Researcher: The target is a papain-like cysteine peptidase from Megamimivirinae: MKNIVSLGIGCGVAIYLEKLEMRQEAYPFDYIWCQNLKNLNHILSDDFKIFLDKSYYIKINQDDPNRIHHKYYNNLEDNFNALFAHHNIFDEKVYKSFERRIERFYGLKNKNNIFITFIIDYDNNSNSIINEYYNTVSIMKNKGFNDSQFILVIISKGDKSFLKLIEENNMHKIYVFTYKNTYGCGLFEGEDDEIISDFFKKLL

The starting minibinder is: MKLSVAEAQHRIMSEVIKKIDSEDIGVSEDLEELLKKGTDEGLEAAFPGSGVKVSSISPTFLEFAKKKLSK

This is the structural model for those sequences.
């Protein structure tokens, strides 16, 4: 069975893996919000060092105990979007869980896994996203994940539901996915949901 | 407290995640029981005064949440 792992940047990959019963283990990018690829790449580059540094944790959203911002990775004026989007990282059990998730993630070195990144193209500037993703793949390969496959799905709103492979080589695959409507929860509706679900199922 | 649809879905997802990863993160609380029915009454009990109705929430997300909370 192929091991398919979320490589961020938000919740969507892990949510779909779980919905389709394709998620076997928890990994560190599951259900968090990295905000952008530069943050994801920094987390990887310093081996989660400041990601795990409690001195960077800050409670901005006072009404949701499971929403903790990170002083380096978050815009602290954005009350809604926190790195720990669904986890009270101040809870010792939760923190230890993330330590185990990170250890498990690095245990995938020298193995053939599929790492999937979803990113929403808010600015209709896919070239900028793609260029930064080349850095993501380069970082991962330099850290011992060179036997794994890397897939980027660039997501945007459009008039029709559609998924298209736009780039493929021995290092990665890049898709564009256009959805018609979303409630902003990481899952899609109707035809949008069917197309993205089929994408995941075809990876098996 | 009044919640947007986005805020409500976000908080529901936090409870679903606790259930999914319960061995790793810890216990799902009273909100699990309130939310797994997927009703307006359950939403109001879980998030008093929110004003959020089942009809406003993503149908795909609601189905997913109900399934995971019921396991």
């Amino acid at each position: 069975m192929k091991n398919i792992v979320s490589l961020g940047i938000g919740c969507g990959v892990a949510i779909y893996l779980e919905k389709l019963e394709m998620r076997q283990e928890a990994y560190p990018f599951d259900y968090i919000w990295c905000q952008n690829l530069k943050n994801l790449n920094h987390i990887l580059s310093d081996d989660f060092k400041i990601f795990l540094d409690k001195s960077y944790y800050i409670k901005i959203n006072q009404d949701d105990p499971n929403r903790i911002h990170h002083k380096y990775y978050n815009n602290l004026e954005d009350n809604f979007n926190a790195l720990f989007a669904h986890h009270n990282i101040f809870d010792e059990k939760v923190y230890k869980s993330f330590e185990r998730r990170i250890e498990r993630f690095y245990g995938l070195k020298n193995k053939n896994n599929i790492f999937i990144t979803f990113i929403i193209d808010y600015d209709n500037n896919s070239n900028s996203i793609i260029n930064e993703y080349y850095n993501t793949v380069s970082i991962m390969k330099n850290k011992g994940f060179n036997d794994s496959q890397f897939i980027l799905v660039i997501i945007s709103k459009g008039d029709k539901s559609f998924l298209k492979l736009i780039e493929e080589n021995n290092m990665h695959k890049i898709y564009v996915f256009t959805y018609k409507n979303t409630y902003g929860c990481g899952l899609f509706e109707g035809e949008d949901d069917e197309i993205i679900s089929d994408f995941f199922k075809k990876l098996l | 407290m009044k919640l947007s649809v986005a805020e409500a879905q976000h908080r529901i997802m936090s409870e679903v995640i606790k259930k999914i990863d319960s061995e790793d993160i810890g216990v799902s609380e009273d909100l699990e029981e309130l939310l797994k029915k997927g009703t307006d009454e359950g939403l109001e009990a879980a998030f008093p005064g929110s004003g959020v109705k089942v009809s406003s929430i993503s149908p795909t997300f609601l189905e997913f949440a109900k399934k995971k909370l019921s396991k």

Where do they meet?

Modeller: Binder helix 1 lies along target Tyr31, His86 and the Asp63–Arg67 loop. Helix 4 meets target Glu18, Lys19 and the Cys185–Glu189 loop. All structures and binding effects here come from computation, not measurement.

Researcher: In binder helix 1, Glu7 pairs with target Arg67, and Asp21 with Arg23 and Arg101. Lys67 in helix 4 pairs with target Glu21. Would Glu7→Asp, Asp21→Leu and Lys67→Asn compromise the hold?

Modeller: Yes, the predicted hold loosens. Asp7 keeps its salt bridge, but Leu21 only packs against target Tyr31, and Asn67 has no steady partner. Lost charge pairing may be responsible.

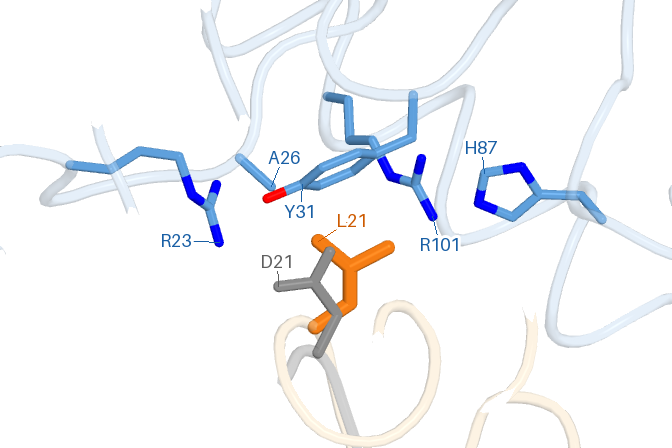
Asp21→Leu near target Arg23, Tyr31 and Arg101, with the old side chain gray, the new orange and target residues blue. Dashes in these pictures mark polar contacts in a single prediction; some don't hold up in repeat predictions, and the text doesn't count them.

Researcher: Binder Ile17, in helix 1, rests on target Tyr31 and His86. Loop residue Ser56 grazes Tyr183, and Phe64 in helix 4 contacts Ile15, Glu18, Lys19 and Leu187. Do Ile17→Val, Ser56→Ala and Phe64→Leu weaken or strengthen the grip?

Modeller: They weaken it, by prediction. Val17 keeps its partners and adds target His87, but Leu64 loses Glu18 and Leu187. Leucine may cover that surface less well than a ring.

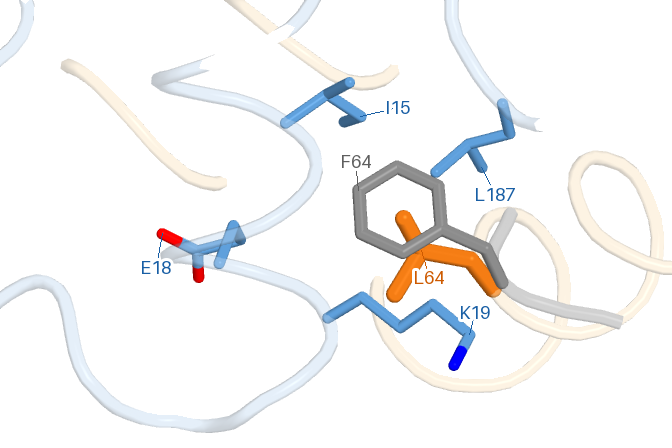
Phe64→Leu beside target Ile15, Glu18, Lys19 and Leu187.

Researcher: Binder Glu15, in helix 1, brushes target Asn66, loop residue Ile25 skims His87 and Val94, and Asp21 bridges the arginines. Rank Glu15→Asp, Asp21→Asn and Ile25→Leu against the parent sequence.

Modeller: The parent is predicted to bind far more strongly. Neutral Asn21 hydrogen-bonds to target Arg23 but cannot form salt bridges. That plausibly contributes, though the other mutations could too.

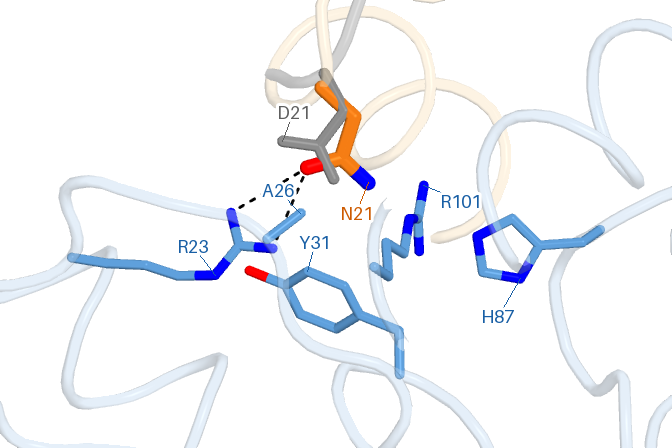
Asp21→Asn near target Arg23 and Arg101.

Researcher: Binder Lys18, in helix 1, barely reaches target Asn66. Is a candidate with Lys18→Ala, Asp21→Glu and Ile25→Lys worth synthesizing for tighter binding?

Modeller: No, it is expected to bind worse. Glu21 keeps the salt bridges and adds target Tyr31 and His87, while binder His10 and Arg11 lose backbone hydrogen bonds. Keeping the charge does not suffice in this combination.

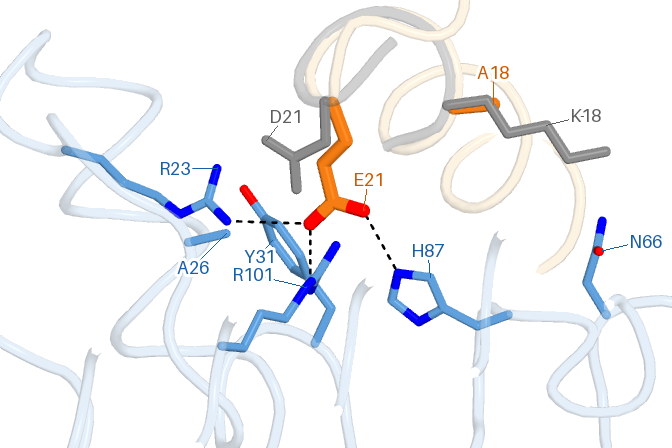
Asp21→Glu and Lys18→Ala with target Arg23, Asn66, His87 and Arg101.

Researcher: Binder Ile57, in a loop, grazes target Tyr183, and Leu69 in helix 4 has no steady partner. Do Lys18→Ala, Ile57→Met and Leu69→Ile make a stronger binder?

Modeller: Yes, stronger in the prediction, so this becomes the parent sequence. No contact is gained, and binder Phe64 even loses target Ile15. The contacts explain nothing here, and no single mutation can be credited.

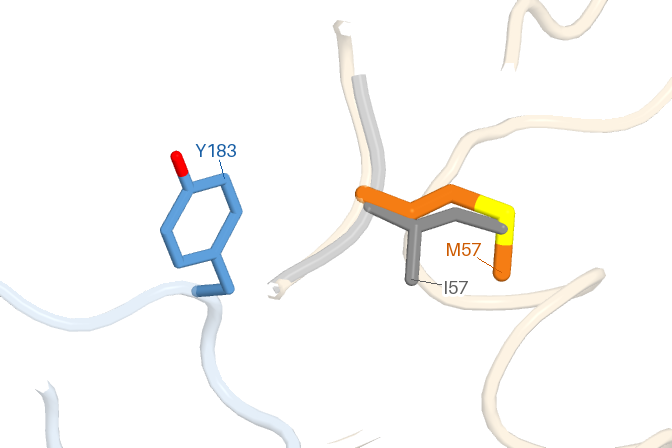
Ile57→Met beside target Tyr183.

Researcher: Binder Glu7 pairs with target Arg67 but sits near the like-charged Asp64. Would Glu7→Met compromise the hold?

Modeller: Yes, severely, according to the model. Met7 packs against target Asp64 and Phe80, but the salt bridge goes, as does binder His10's hydrogen bond to Arg67. That polar network seems to outweigh any repulsion.

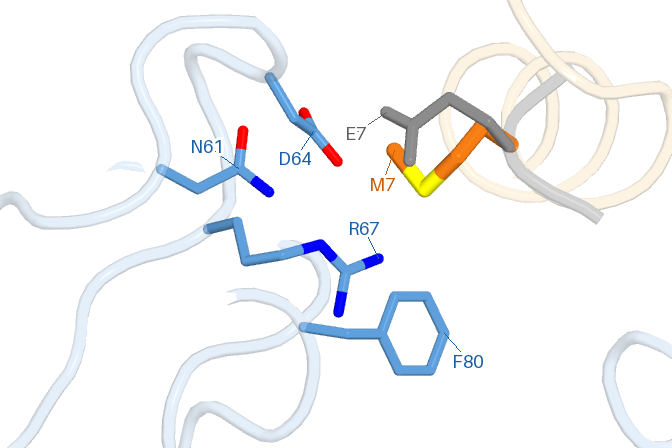
Glu7→Met among target Asp64, Arg67 and Phe80.

Researcher: In binder helix 1, His10 nestles among target Arg67, Phe80, Ala85 and His86, and Ser14 hydrogen-bonds to His86. Loop residue Ser58 bonds to Glu189. What do His10→Asn, Ser14→Tyr and Ser58→Ala do to the grip?

Modeller: They weaken the predicted grip greatly, leaving no reliable placement. Tyrosine may crowd a snug position while the other mutations remove hydrogen bonds.

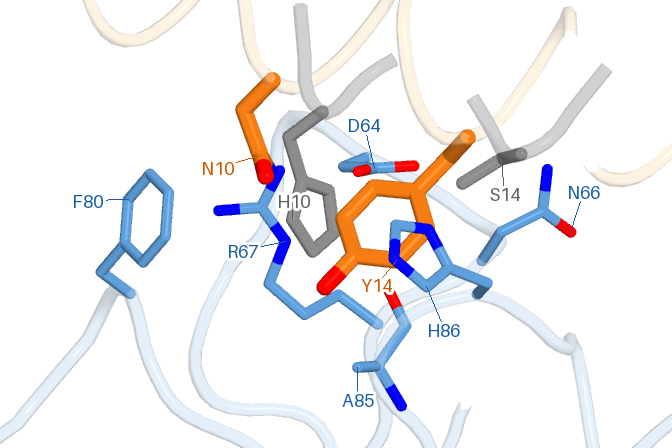
Ser14→Tyr and His10→Asn overlaid on the parent's pose, near target Asn66, Arg67 and His86.

Researcher: Binder Lys68, in helix 4, forms a salt bridge and hydrogen bond with target Glu18. How does Lys68→Glu rank?

Modeller: The two look equivalent in the prediction, and the parent stays. Glu68 still packs against target Glu18 despite the like charge. Perhaps water screens this pair, making the salt bridge worth little.

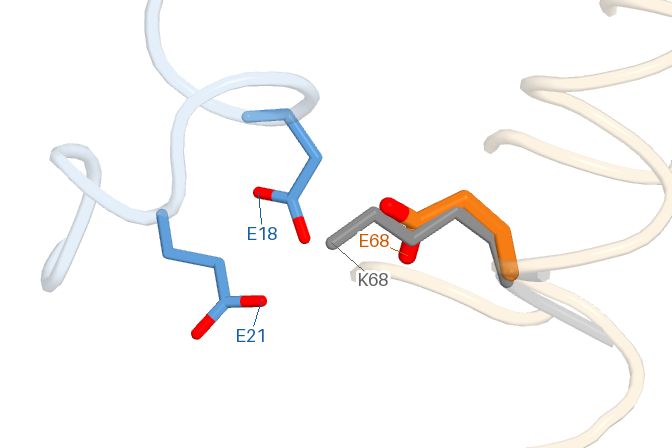
Lys68→Glu near target Glu18 and Glu21.

Researcher: Binder Met13, in helix 1, contacts target Ile15 and His86, next to Ile17 on Tyr31. Terminal Lys71 just reaches Glu21. Is Met13→Arg, Ile17→Lys and Lys71→Glu worth making?

Modeller: No, predicted binding is far worse, with no dependable pose. Burying charges against a largely nonpolar patch is a likely cost.

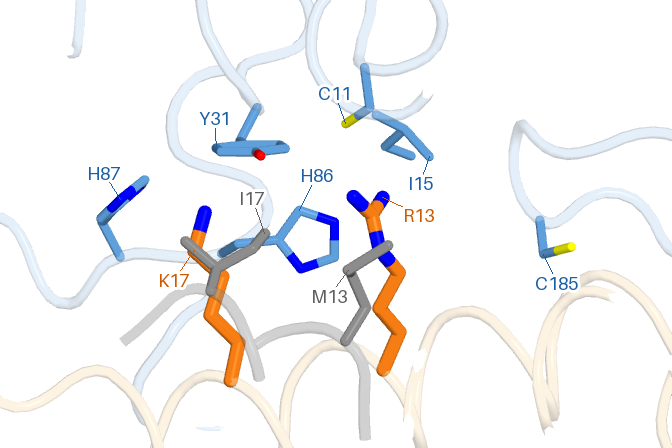
Ile17→Lys and Met13→Arg overlaid on the parent's pose, near target Ile15, Tyr31 and His86.

Researcher: Binder Gln9, in helix 1, touches target Cys185 and bonds to Tyr183's backbone. Do Gln9→Trp, Asp21→Tyr and Ser58→Tyr give a stronger binder?

Modeller: No, a much weaker one is predicted, and its placement is uncertain. Bulky rings may not fit where smaller polar groups made bonds.

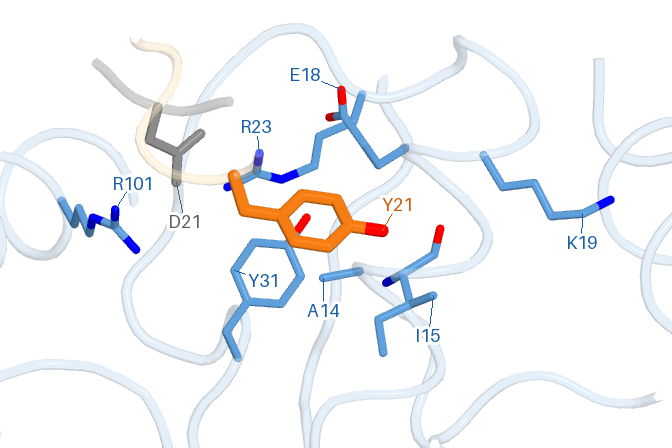
Asp21→Tyr overlaid on the parent's pose, near target Arg23, Tyr31 and Arg101.

Researcher: Back to binder Met13 on target Ile15 and His86, Ser56 by Tyr183, and Lys68 on Glu18. Would Met13→Phe, Ser56→Tyr and Lys68→Arg compromise the hold?

Modeller: Yes, the computed loss is large. Phe13 adds target Cys11 and Tyr31, while Tyr56 and Arg68 keep the old contacts. Binder Met1 and Gln9 lose packing, so the rigid ring might displace helix 1.

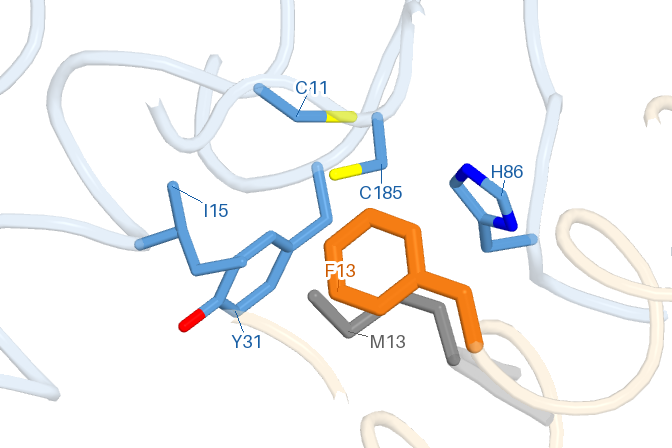
Met13→Phe among target Cys11, Ile15, Tyr31 and His86.

Researcher: Binder Met57 only brushes target Tyr183. Does Met57→Leu weaken or strengthen the grip?

Modeller: Neither; the predicted grip is essentially unchanged, so Met57 stays. Leucine makes the same glancing contact, suggesting either hydrophobic side chain serves.

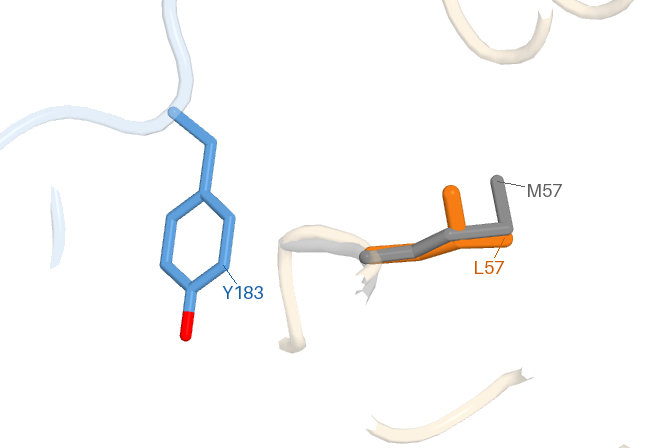
Met57→Leu beside target Tyr183.

Researcher: Binder Ala8, in helix 1, has no steady target contact. Rank Ala8→Val against the parent.

Modeller: The candidate appears stronger in the prediction and becomes the parent sequence. Val8 has no steady partner either, and binder Arg11 loses its packing on target Asp64. Better packing within the binder is conceivable, but the contacts offer no explanation.

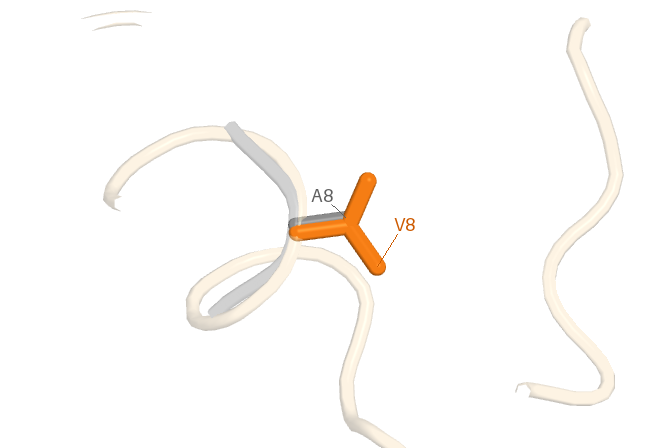
Ala8→Val, with no target residue close enough to draw.

Researcher: Binder Ile20 rests on target Glu18, between Ile17 and Asp21. Is Ile17→Met, Ile20→Asn and Asp21→Gln worth synthesizing?

Modeller: No, it is expected to bind far worse. Met17 loses target His86, Asn20 loses Glu18, and Gln21 forms no salt bridge. Packing and charge pairing probably suffer together.

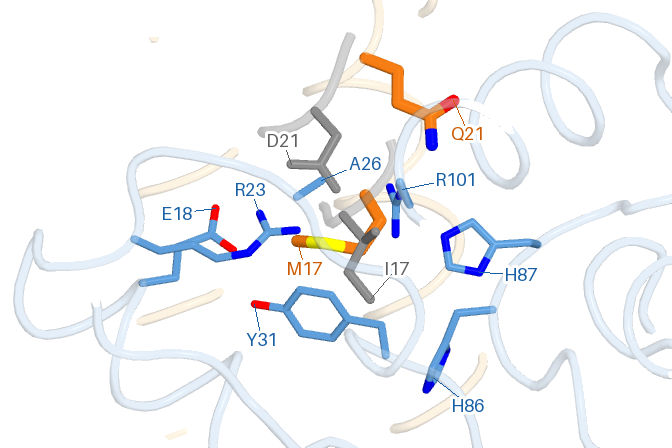
Ile17→Met and Asp21→Gln near target Arg23, Tyr31, His86 and Arg101.

Researcher: Binder Arg11, in helix 1, leans on target Asp63, Ser58 bonds to Glu189, and Phe61 in helix 4 covers Cys185 and Leu187. Do Arg11→His, Ser58→Asn and Phe61→Glu bind more strongly?

Modeller: No, far more weakly by prediction, with no trustworthy pose. A carboxylate on that hydrophobic surface is one suspect.

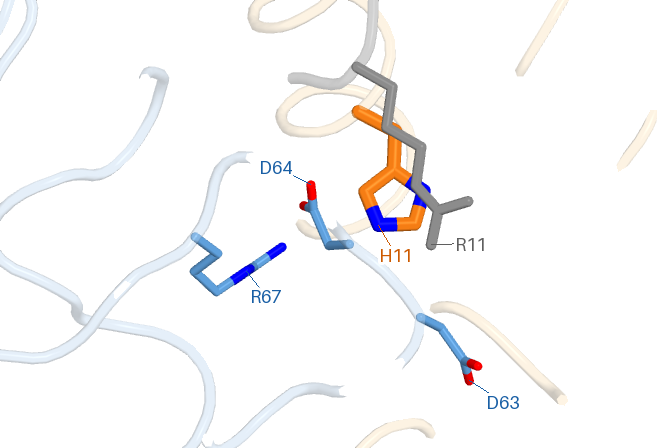
Arg11→His near target Asp63, Asp64 and Arg67.

Researcher: Would Ile17→Asn alone, against target Tyr31 and His86, compromise the hold?

Modeller: Yes, the modelled hold weakens. Asn17 keeps target Tyr31 and hydrogen-bonds to His87, but loses His86. The new bond apparently cannot replace nonpolar packing between those rings.

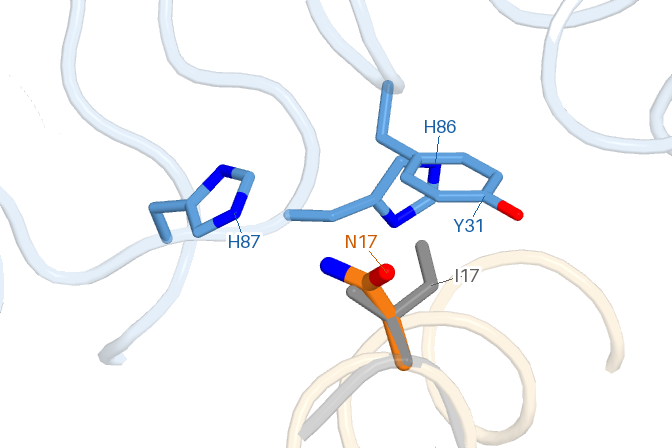
Ile17→Asn with target Tyr31, His86 and His87.

Researcher: Binder Ser14 fits against target Asn66 and His86. Does Ser14→Glu weaken or strengthen the grip?

Modeller: It weakens the predicted grip sharply. Glu14 keeps the His86 hydrogen bond and gains a salt bridge to target Arg67, but approaches Asp64, and binder Met1 and Ala6 lose contacts. The position probably needs something small.

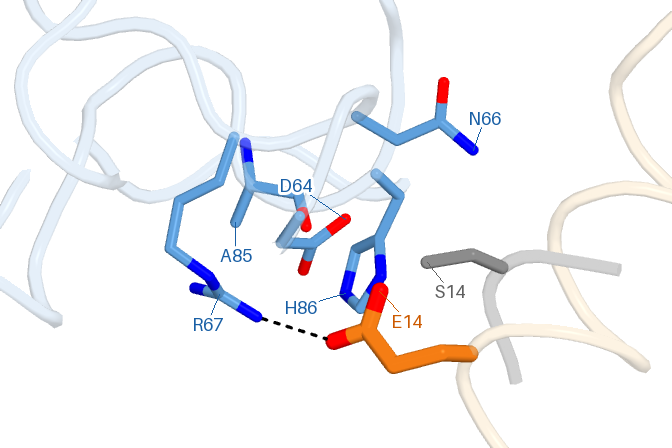
Ser14→Glu among target Asp64, Asn66, Arg67 and His86.

Researcher: Binder His10 hydrogen-bonds to target Arg67 and Ala85's backbone. How does His10→Trp rank?

Modeller: The parent is predicted to bind more strongly. Trp10 still packs against target Phe80 and His86, but those hydrogen bonds vanish, along with binder Glu7's salt bridge. Histidine's compact, polar ring seems better suited.

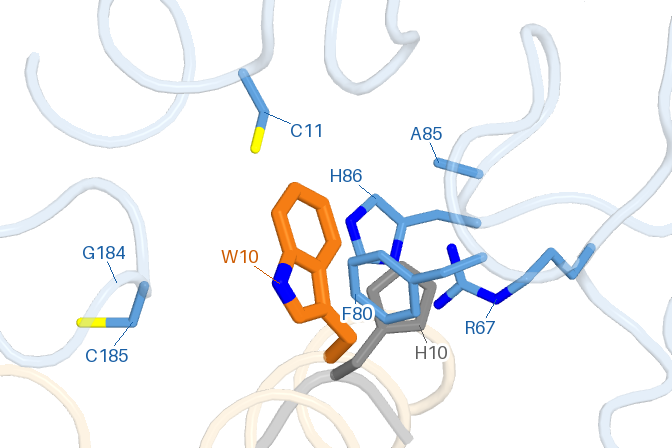
His10→Trp among target Arg67, Phe80, Ala85 and His86.

Researcher: Which design is best overall?

Modeller: The one carrying Ala8→Val, Lys18→Ala, Ile57→Met and Leu69→Ile, which has a confidently modelled interface and better predicted binding than the start: MKLSVAEVQHRIMSEVIAKIDSEDIGVSEDLEELLKKGTDEGLEAAFPGSGVKVSSMSPTFLEFAKKKISK

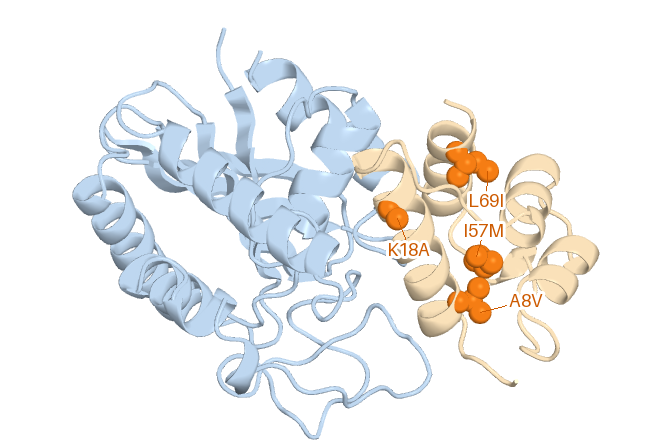
The final complex, target pale blue and binder pale orange, with changed side chains as orange spheres.

Researcher: So what does this target want?

Modeller: The predictions favor keeping helix 1's central contacts: binder Glu7 and His10 engaging target Arg67, a small Ser14 against His86, and hydrophobic Ile17 on Tyr31 and His86. Single mutations support each.

Combined mutations suggest, less firmly, keeping flexible Met13 on target Ile15, Asp21 between the arginines, Ser58 bonded to Glu189, and Phe61 and Phe64 over Leu187. The charge at binder position 68 seems dispensable.

The predicted gains come from positions with little or no target contact. The predictions disfavor crowding helix 1, putting charges on nonpolar patches, and giving up the Arg67 network for extra packing.